An antibody Fv against ribonuclease Z

The starting design is an antibody Fv set against a mostly loop-built surface of ribonuclease Z from Oscillospiraceae. Every structure and effect described here is predicted, and none rests on a binding measurement.

Target sequence: MNLIVVLDDRNGMLFNHRRQSRDRVLTDRILEISGGKLTVDSYTAELFDKTSADLQICANPLLTAKQGDWCFLETLSPAPVVQKIEKLVVYRWNRIYPSDLKFDLDLSVMKQISTTDFAGFSHEKITEEVYLP

Starting design: VH: QVQLVQSGAEVKKPGSSVKVSCKASGYTISDKLLHWVRQAPGQGLEWIGWIFSKFGATEYNEKFKGKATITADESTNTAYMELSSLRSEDTAVYYCAREDSPRPLYYWGQGTLVTVSS VL: DIQMTQSPSTLSASVGDRVTITCRSSQSLLFLDGNNYLEWYQQKPGKAPKLLIYKASTLQSGVPARFSGSGSGTEFTLTISSLQPDDFATYYCFQSHDEPLTFGQGTKVEVK

A model of the two together, with the target as the first chain:
Amino acid sequence: MNLIVVLDDRNGMLFNHRRQSRDRVLTDRILEISGGKLTVDSYTAELFDKTSADLQICANPLLTAKQGDWCFLETLSPAPVVQKIEKLVVYRWNRIYPSDLKFDLDLSVMKQISTTDFAGFSHEKITEEVYLP
Amino acid sequence: QVQLVQSGAEVKKPGSSVKVSCKASGYTISDKLLHWVRQAPGQGLEWIGWIFSKFGATEYNEKFKGKATITADESTNTAYMELSSLRSEDTAVYYCAREDSPRPLYYWGQGTLVTVSS
Amino acid sequence: DIQMTQSPSTLSASVGDRVTITCRSSQSLLFLDGNNYLEWYQQKPGKAPKLLIYKASTLQSGVPARFSGSGSGTEFTLTISSLQPDDFATYYCFQSHDEPLTFGQGTKVEVK
Repeated sequence: MNLIVVLDDRNGMLFNHRRQSRDRVLTDRILEISGGKLTVDSYTAELFDKTSADLQICANPLLTAKQGDWCFLETLSPAPVVQKIEKLVVYRWNRIYPSDLKFDLDLSVMKQISTTDFAGFSHEKITEEVYLP
Repeated sequence: QVQLVQSGAEVKKPGSSVKVSCKASGYTISDKLLHWVRQAPGQGLEWIGWIFSKFGATEYNEKFKGKATITADESTNTAYMELSSLRSEDTAVYYCAREDSPRPLYYWGQGTLVTVSS
Repeated sequence: DIQMTQSPSTLSASVGDRVTITCRSSQSLLFLDGNNYLEWYQQKPGKAPKLLIYKASTLQSGVPARFSGSGSGTEFTLTISSLQPDDFATYYCFQSHDEPLTFGQGTKVEVK
């Protein structure tokens, strides 16, 4: 699977049963790179307009996503399925948010193949990083 | 015992600013989310935003970005909300409220009436 | 943004009446842990709101048992089984599912 995550400066993902932040420019970028087809849970599905996205909505996207599928993950640690990752796309808020769930993959053992900055709608700079196992 | 005590009522002219304080006791203000909520006369409640001062983090309802600025002073255990460029529509009671997960707004200050009139 | 719509806006009732207030959300408030992140608050004139119910159906400690919450997803109900003189107040639903956090417009319960 191709995995997408969005992290704060401390690798935070979630706080208090809520996403740390949201940004419609980022949401549009995620649809662009996935070709408009995503495997997501029901909470993450709420970010997308179903007329503009082909969503596979499931309880655990990490278990449901198949080879070549795009998975956008906000609410779970990907560590149990690290071997399924074909491509990892990390977006960075470039901010610090409160967090009670951390991204726990060791990026130092992965090959970073690109990094790109862009302006968000409500965020001055969002950084896209692409990794291969 | 957690208690939030706010500053007294304010009467302000349009175009001025006001800074409302919320002094915490019974806990360290940096340890929990502190929210601000407003209530215009005869109207319902609106969420303004929160501060988590341990991380220097704030978040705002988009409606109040540029209007409200939320800060905290850990040395006095006090949070502040500043309202800028006051207009008559900013007349309201302003509350601070502490999150006590899973309860988002559990401990409340007594409210501060801000009146904006020419 | 999640819109919260209460009904009715005003309710006239007598002591002893069963009171029912409805709150509808524009999106599901059910989170992946099986909880609905919806709260009910009571507010009396000149006072801060008081938490009655959290996670849709959990009664806050110290709140009388005549108060109950029910519902899931997008539709929720606050019930007062036998209205008491202390219960004449305004009631708000509130969602803590996603930011911005939002209140319903309120329901004023008045003496008939």

Residues are numbered sequentially along each chain, without an antibody numbering scheme. Heavy Leu33 rests on target Phe15, heavy Trp50 and Phe52 cover target Pro98, and heavy Glu99 engages target Asn16 and Arg18. The light chain lies over target His17 and Tyr43, and its Asp98 pairs with target Arg19 and Arg22. Each step mutates the best design so far, called the template.

The first step is light L32K+S96Y. Light Leu32 packs against target Asp41, Tyr43 and Thr75, while light Ser96 only grazes target Arg18. Predicted binding is far weaker, and the template stays. No reliable pose emerges, so new contacts cannot be read. Either the added charge or the added bulk could be responsible.

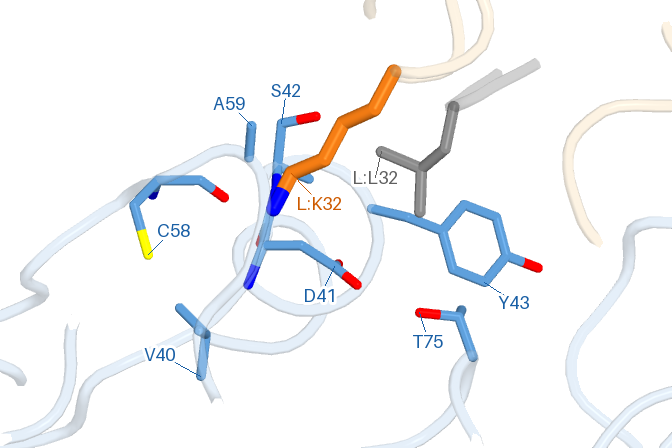
Light L32K, laid onto the template's pose near target Asp41, Tyr43 and Thr75, with the old side chain gray, the new one orange and target residues blue. Throughout, dashed lines are the polar contacts of just the one model drawn; the text counts only contacts that most of the models share.

Light S96L changes the same serine beside target Arg18, this time alone. Predicted affinity falls sharply, and the mutation is dropped. Again the complex has no dependable placement. A residue with so little target contact may still matter if its site has room only for a small side chain.

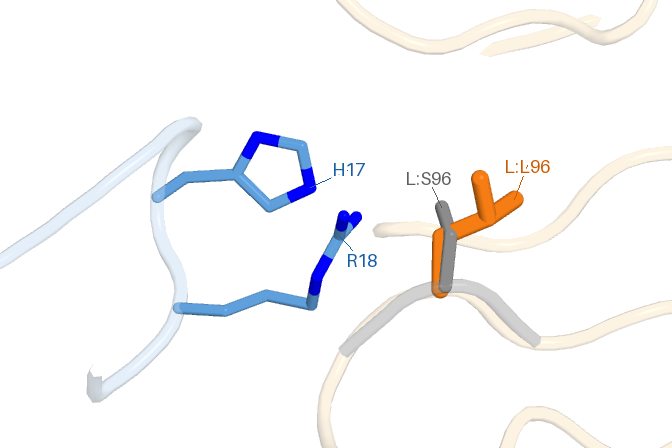
Light S96L, laid onto the template's pose near target His17 and Arg18.

Heavy F55Y + light L32I alters a ring lying on target Arg10 and Ile96, and the leucine on target Asp41, Tyr43 and Thr75. The pair scores above the template and replaces it. Heavy Tyr55 keeps both contacts, light Ile32 keeps Asp41 and Thr75, and light Phe31 gains target Leu14. Both mutations preserve packing while perhaps refining the fit, but their contributions cannot be separated.

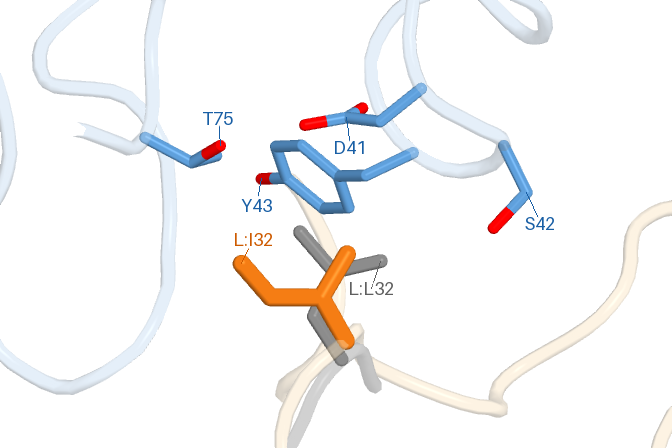
Light L32I beside target Asp41, Ser42, Tyr43 and Thr75.

Heavy S101F replaces a serine that, in this template, only brushes target Asn16. Predicted binding is stronger, and the mutation is kept. The ring packs on target Asn16 and His17, heavy Phe52 reaches target Phe15, and light Asp33 hydrogen-bonds to His17. Covering an underused stretch of loop probably outweighs the contacts lost elsewhere, including a salt bridge from light Glu99 to target Arg18.

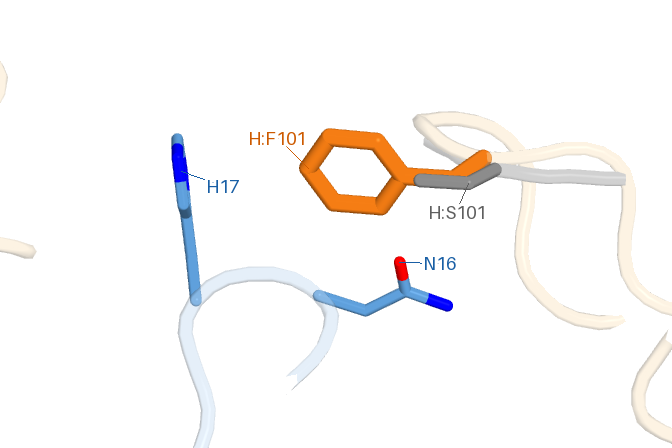
Heavy S101F beside target Asn16 and His17.

Heavy L33I exchanges the leucine on target Phe15 for its isomer. The result is a large predicted loss, so leucine stays. Isoleucine still packs on Phe15, and the contacts do not explain the difference. Branching closer to the backbone may fit poorly here.

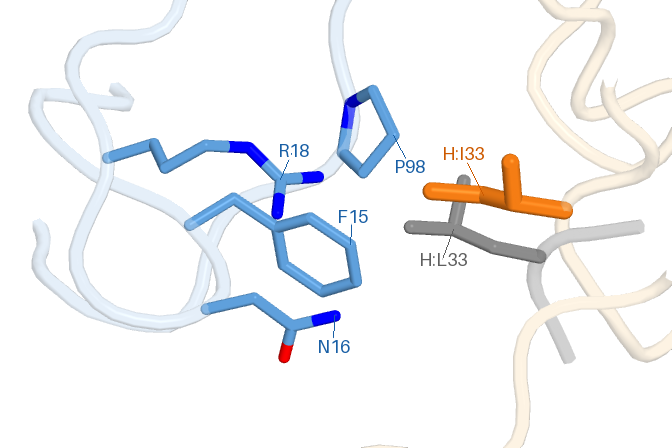
Heavy L33I among target Phe15, Asn16, Arg18 and Pro98.

Light Y37N replaces a tyrosine that both packs on and hydrogen-bonds to target His17. It is computed to be strongly unfavorable and is discarded. Asparagine bonds to the His17 backbone but loses the packing, and several other contacts rearrange. A hydrogen bond alone apparently cannot stand in for the phenolic side chain.

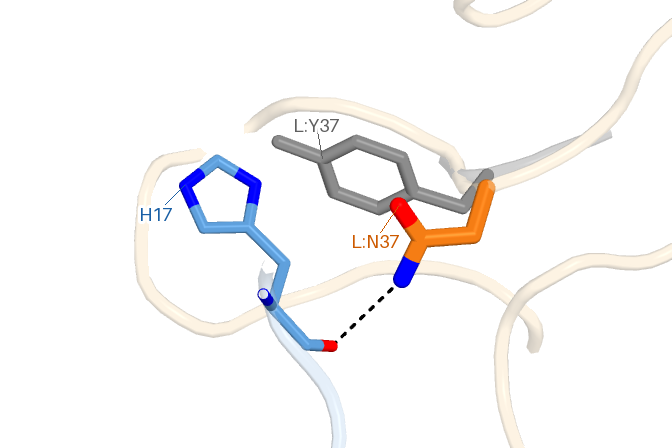
Light Y37N beside target His17.

Heavy F52W + light I32Y enlarges two residues, the first on target Phe15 and Pro98, the second on target Asp41 and Thr75. The variant scores far below the template, which is retained. No trustworthy pose is found. Crowding at either site is plausible, though neither is tested alone.

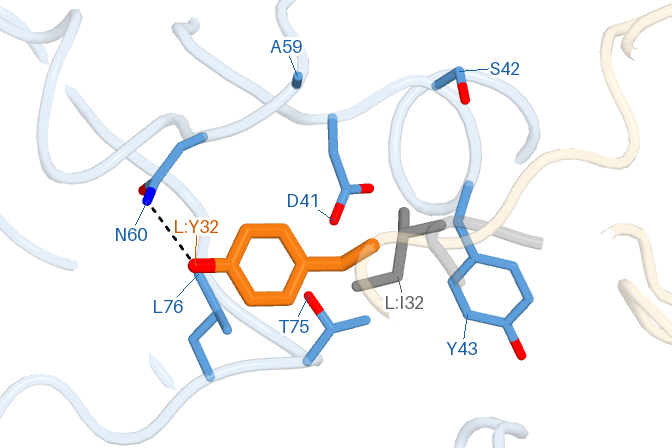
Light I32Y near target Asp41, Tyr43 and Thr75.

Light D98W replaces the aspartate that forms salt bridges with target Arg19 and Arg22. Predicted affinity drops steeply, and aspartate is kept. Tryptophan packs on target Arg19, Tyr43, Glu46 and Leu47, but both bridges vanish, as does the backbone hydrogen bond between light His97 and Tyr43. Broader packing seems a poor exchange for charge pairing.

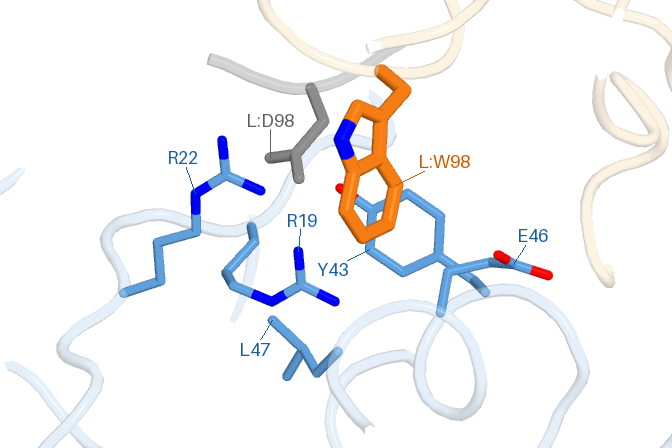
Light D98W among target Arg19, Arg22, Tyr43, Glu46 and Leu47.

Light D98T puts a small, neutral residue in place of the same arginine-bound aspartate. Predicted binding is much weaker, and the template is unchanged. Threonine lies on target Tyr43 and Glu46, and the pose shifts, taking heavy Trp50 off target Pro98. Since a large and a small replacement both lose ground, the missing negative charge is the likely common cause.

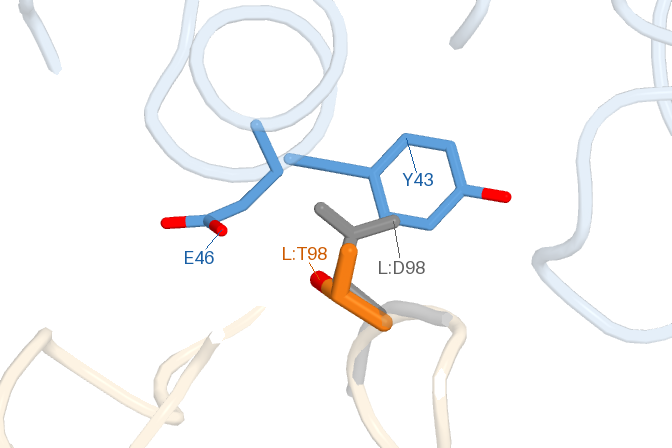
Light D98T near target Tyr43 and Glu46, with the old binder laid onto the new pose.

Heavy E99V + light S96V changes the glutamate that hydrogen-bonds to target Asn16 and pairs with Arg18, along with the serine at the edge of that arginine. This brings a large predicted loss and is set aside. The Fv adopts a different pose, where heavy Val99 merely skims target Ser42 and light Val96 has no lasting contact. Losing the salt bridge may be costly, but the other replacements of light Ser96 also accompany large losses.

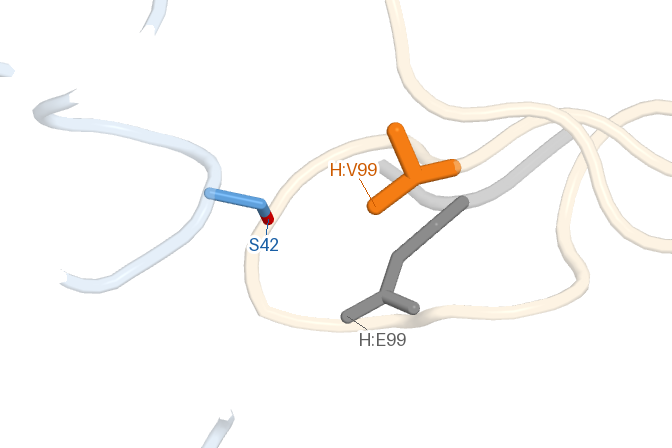
Heavy E99V near target Ser42, with the old binder laid onto the new pose.

Heavy Y55N + light F31I removes two rings, one on target Ile96, Tyr97 and Pro98, the other on target His17, Tyr43 and Thr75. The pair is computed to be highly unfavorable and is not kept. The binding pose becomes uncertain. Lost aromatic packing is a reasonable explanation, without showing which ring matters more.

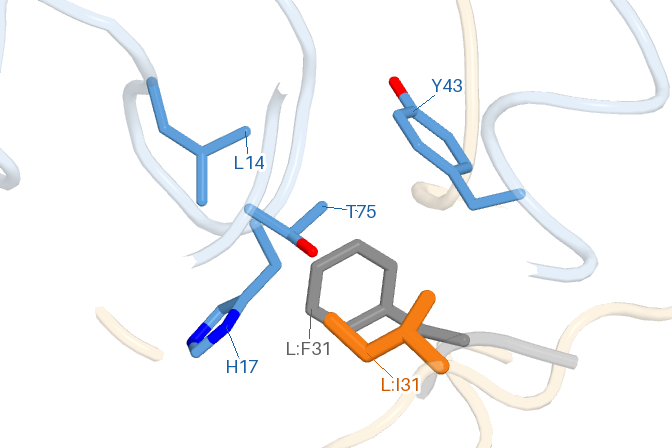
Light F31I among target Leu14, His17, Tyr43 and Thr75.

Heavy F101S + light I32S shrinks the ring on target Asn16 and His17 and the isoleucine on target Asp41 and Thr75. Predicted affinity falls, and the template stands. Heavy Ser101 hydrogen-bonds to Asn16, light Ser32 hardly reaches Thr75, and light Asp33 and Tyr37 lose their hydrogen bonds to His17. New polar contacts elsewhere apparently do not repay this, consistent with the earlier predicted gain from heavy Phe101.

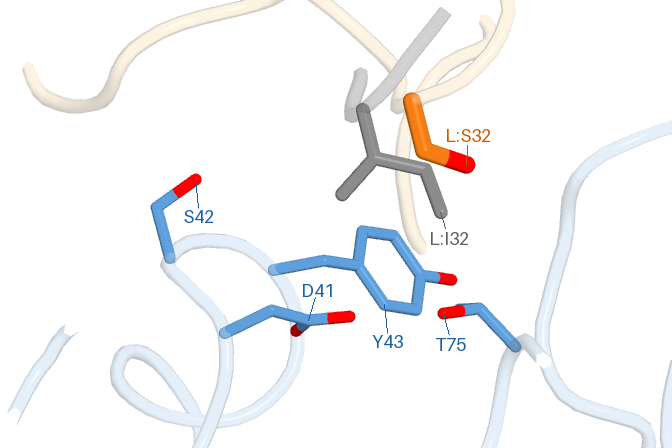
Light I32S near target Asp41, Ser42, Tyr43 and Thr75.

Light E99Q neutralizes a glutamate that now only brushes target Arg18 and Arg22. Predicted affinity rises, and the variant becomes the template. Glutamine makes glancing contact with target Arg19, Gln20 and Arg22, while heavy Tyr55 regains target Arg10. These contacts leave the cause unclear, though a carboxylate without a firm partner may cost more to desolvate than it returns.

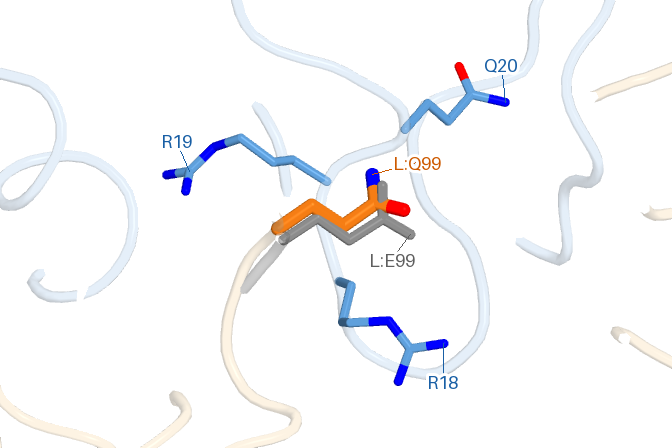
Light E99Q near target Arg18, Arg19 and Gln20.

Heavy R103K + light S28L changes an arginine with no steady target contact and a serine that grazes target Glu46. Predicted binding is about the same, and neither mutation is adopted at this step. Heavy Lys103 also stays clear of the target, while light Leu28 packs on Glu46. That contact may be worth little, or the lysine may offset it.

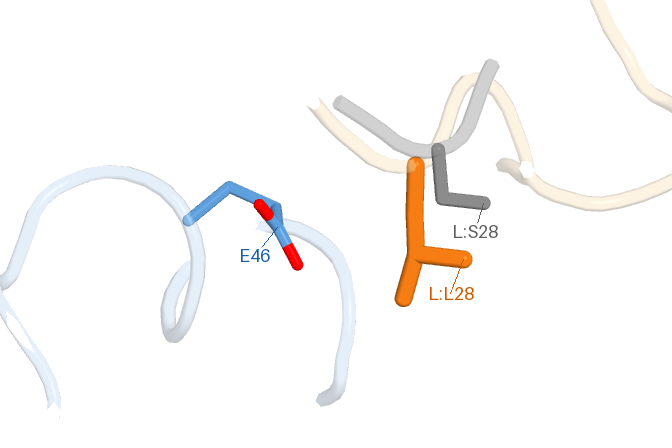
Light S28L beside target Glu46.

Heavy F101Y + light I32F adds a hydroxyl to the ring on target Asn16 and His17 and replaces the isoleucine on target Asp41 and Thr75. The pair scores below the template and is dropped. Heavy Tyr101 keeps its packing and hydrogen-bonds to His17, whereas light Phe32 retains only Thr75. A ring may suit light position 32 poorly, but the tyrosine could share the blame.

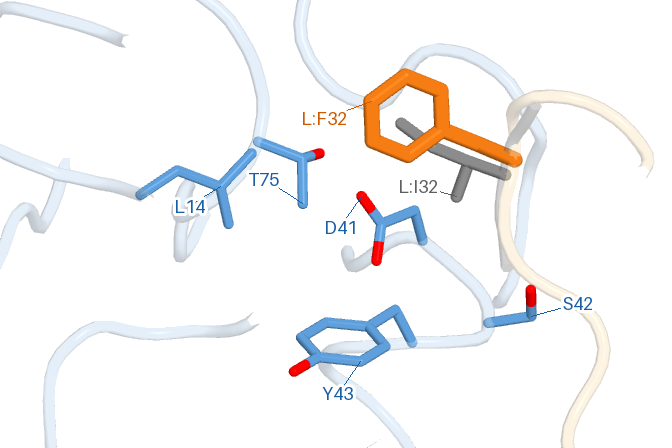
Light I32F near target Leu14, Asp41, Tyr43 and Thr75.

Heavy I29F + light S28L combines a change at an isoleucine lacking steady target contact with another at the serine bordering target Glu46. The pair is computed to be favorable, and both mutations are carried forward. Light Leu28 again packs on Glu46, and heavy Tyr55 gains target Tyr97. Heavy Phe29 makes no steady contact itself but might support the neighboring loops. Neither mutation is tested alone, so the credit remains open.

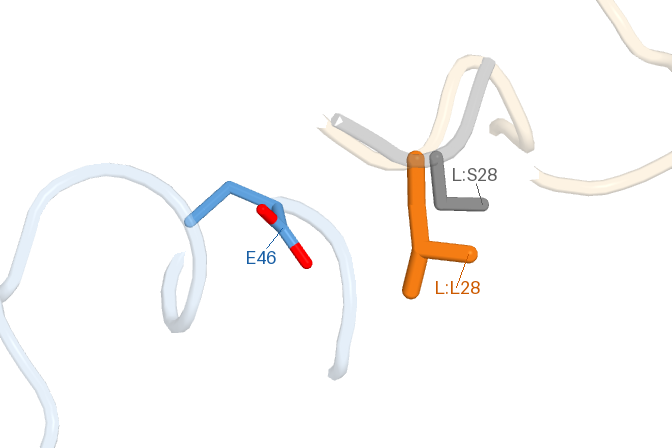
Light S28L next to target Glu46.

Light L28F enlarges the leucine that packs on target Glu46. Predicted affinity is essentially unchanged, and leucine stays. Phenylalanine only skims Glu46, suggesting that close packing there matters little.

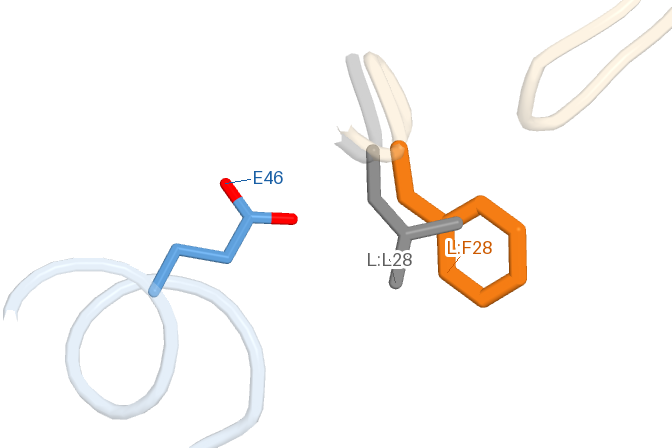
Light L28F beside target Glu46.

The best design overall carries heavy I29F+F55Y+S101F and light S28L+L32I+E99Q. Its predicted binding is far stronger than that of the start, and its interface is modelled with confidence.

Final design: VH: QVQLVQSGAEVKKPGSSVKVSCKASGYTFSDKLLHWVRQAPGQGLEWIGWIFSKYGATEYNEKFKGKATITADESTNTAYMELSSLRSEDTAVYYCAREDFPRPLYYWGQGTLVTVSS VL: DIQMTQSPSTLSASVGDRVTITCRSSQLLLFIDGNNYLEWYQQKPGKAPKLLIYKASTLQSGVPARFSGSGSGTEFTLTISSLQPDDFATYYCFQSHDQPLTFGQGTKVEVK

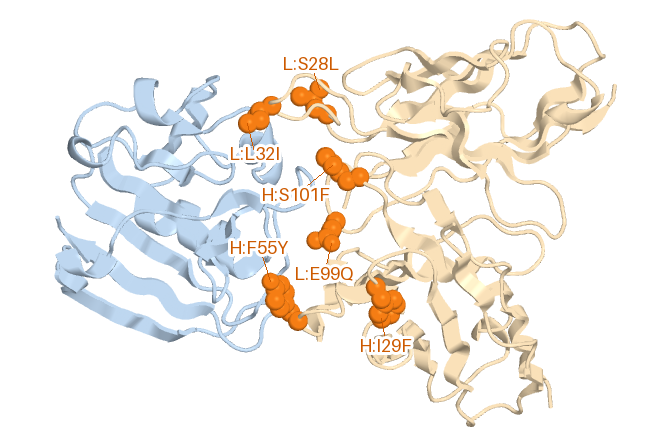
The final complex, with the target pale blue, the binder pale orange and side chains that differ from the start shown as orange spheres.

For this target, the predictions favor aromatic packing around the loop holding Asn16 and His17, with acids paired to the nearby arginines. Heavy Phe101 and light Tyr37 are the best-supported rings, joined at target His17 by light Phe31 and Asp33. Light Asp98 is favored opposite target Arg19 and Arg22, and, on less direct evidence, heavy Glu99 opposite Asn16 and Arg18. At light position 99, where the acid has lost its firm partner, neutral glutamine is preferred.

Around this center, the predictions favor leucine at heavy 33 against target Phe15 and a medium aliphatic residue at light 32 against target Asp41 and Thr75, although the latter is only varied in pairs. Heavy Trp50, Phe52 and Tyr55 provide rings over target Pro98 and its neighbors. The changes to avoid are bulk at light 96, loss of the charge at light 98, trading packed rings for small polar side chains, and the seemingly conservative isoleucine at heavy 33.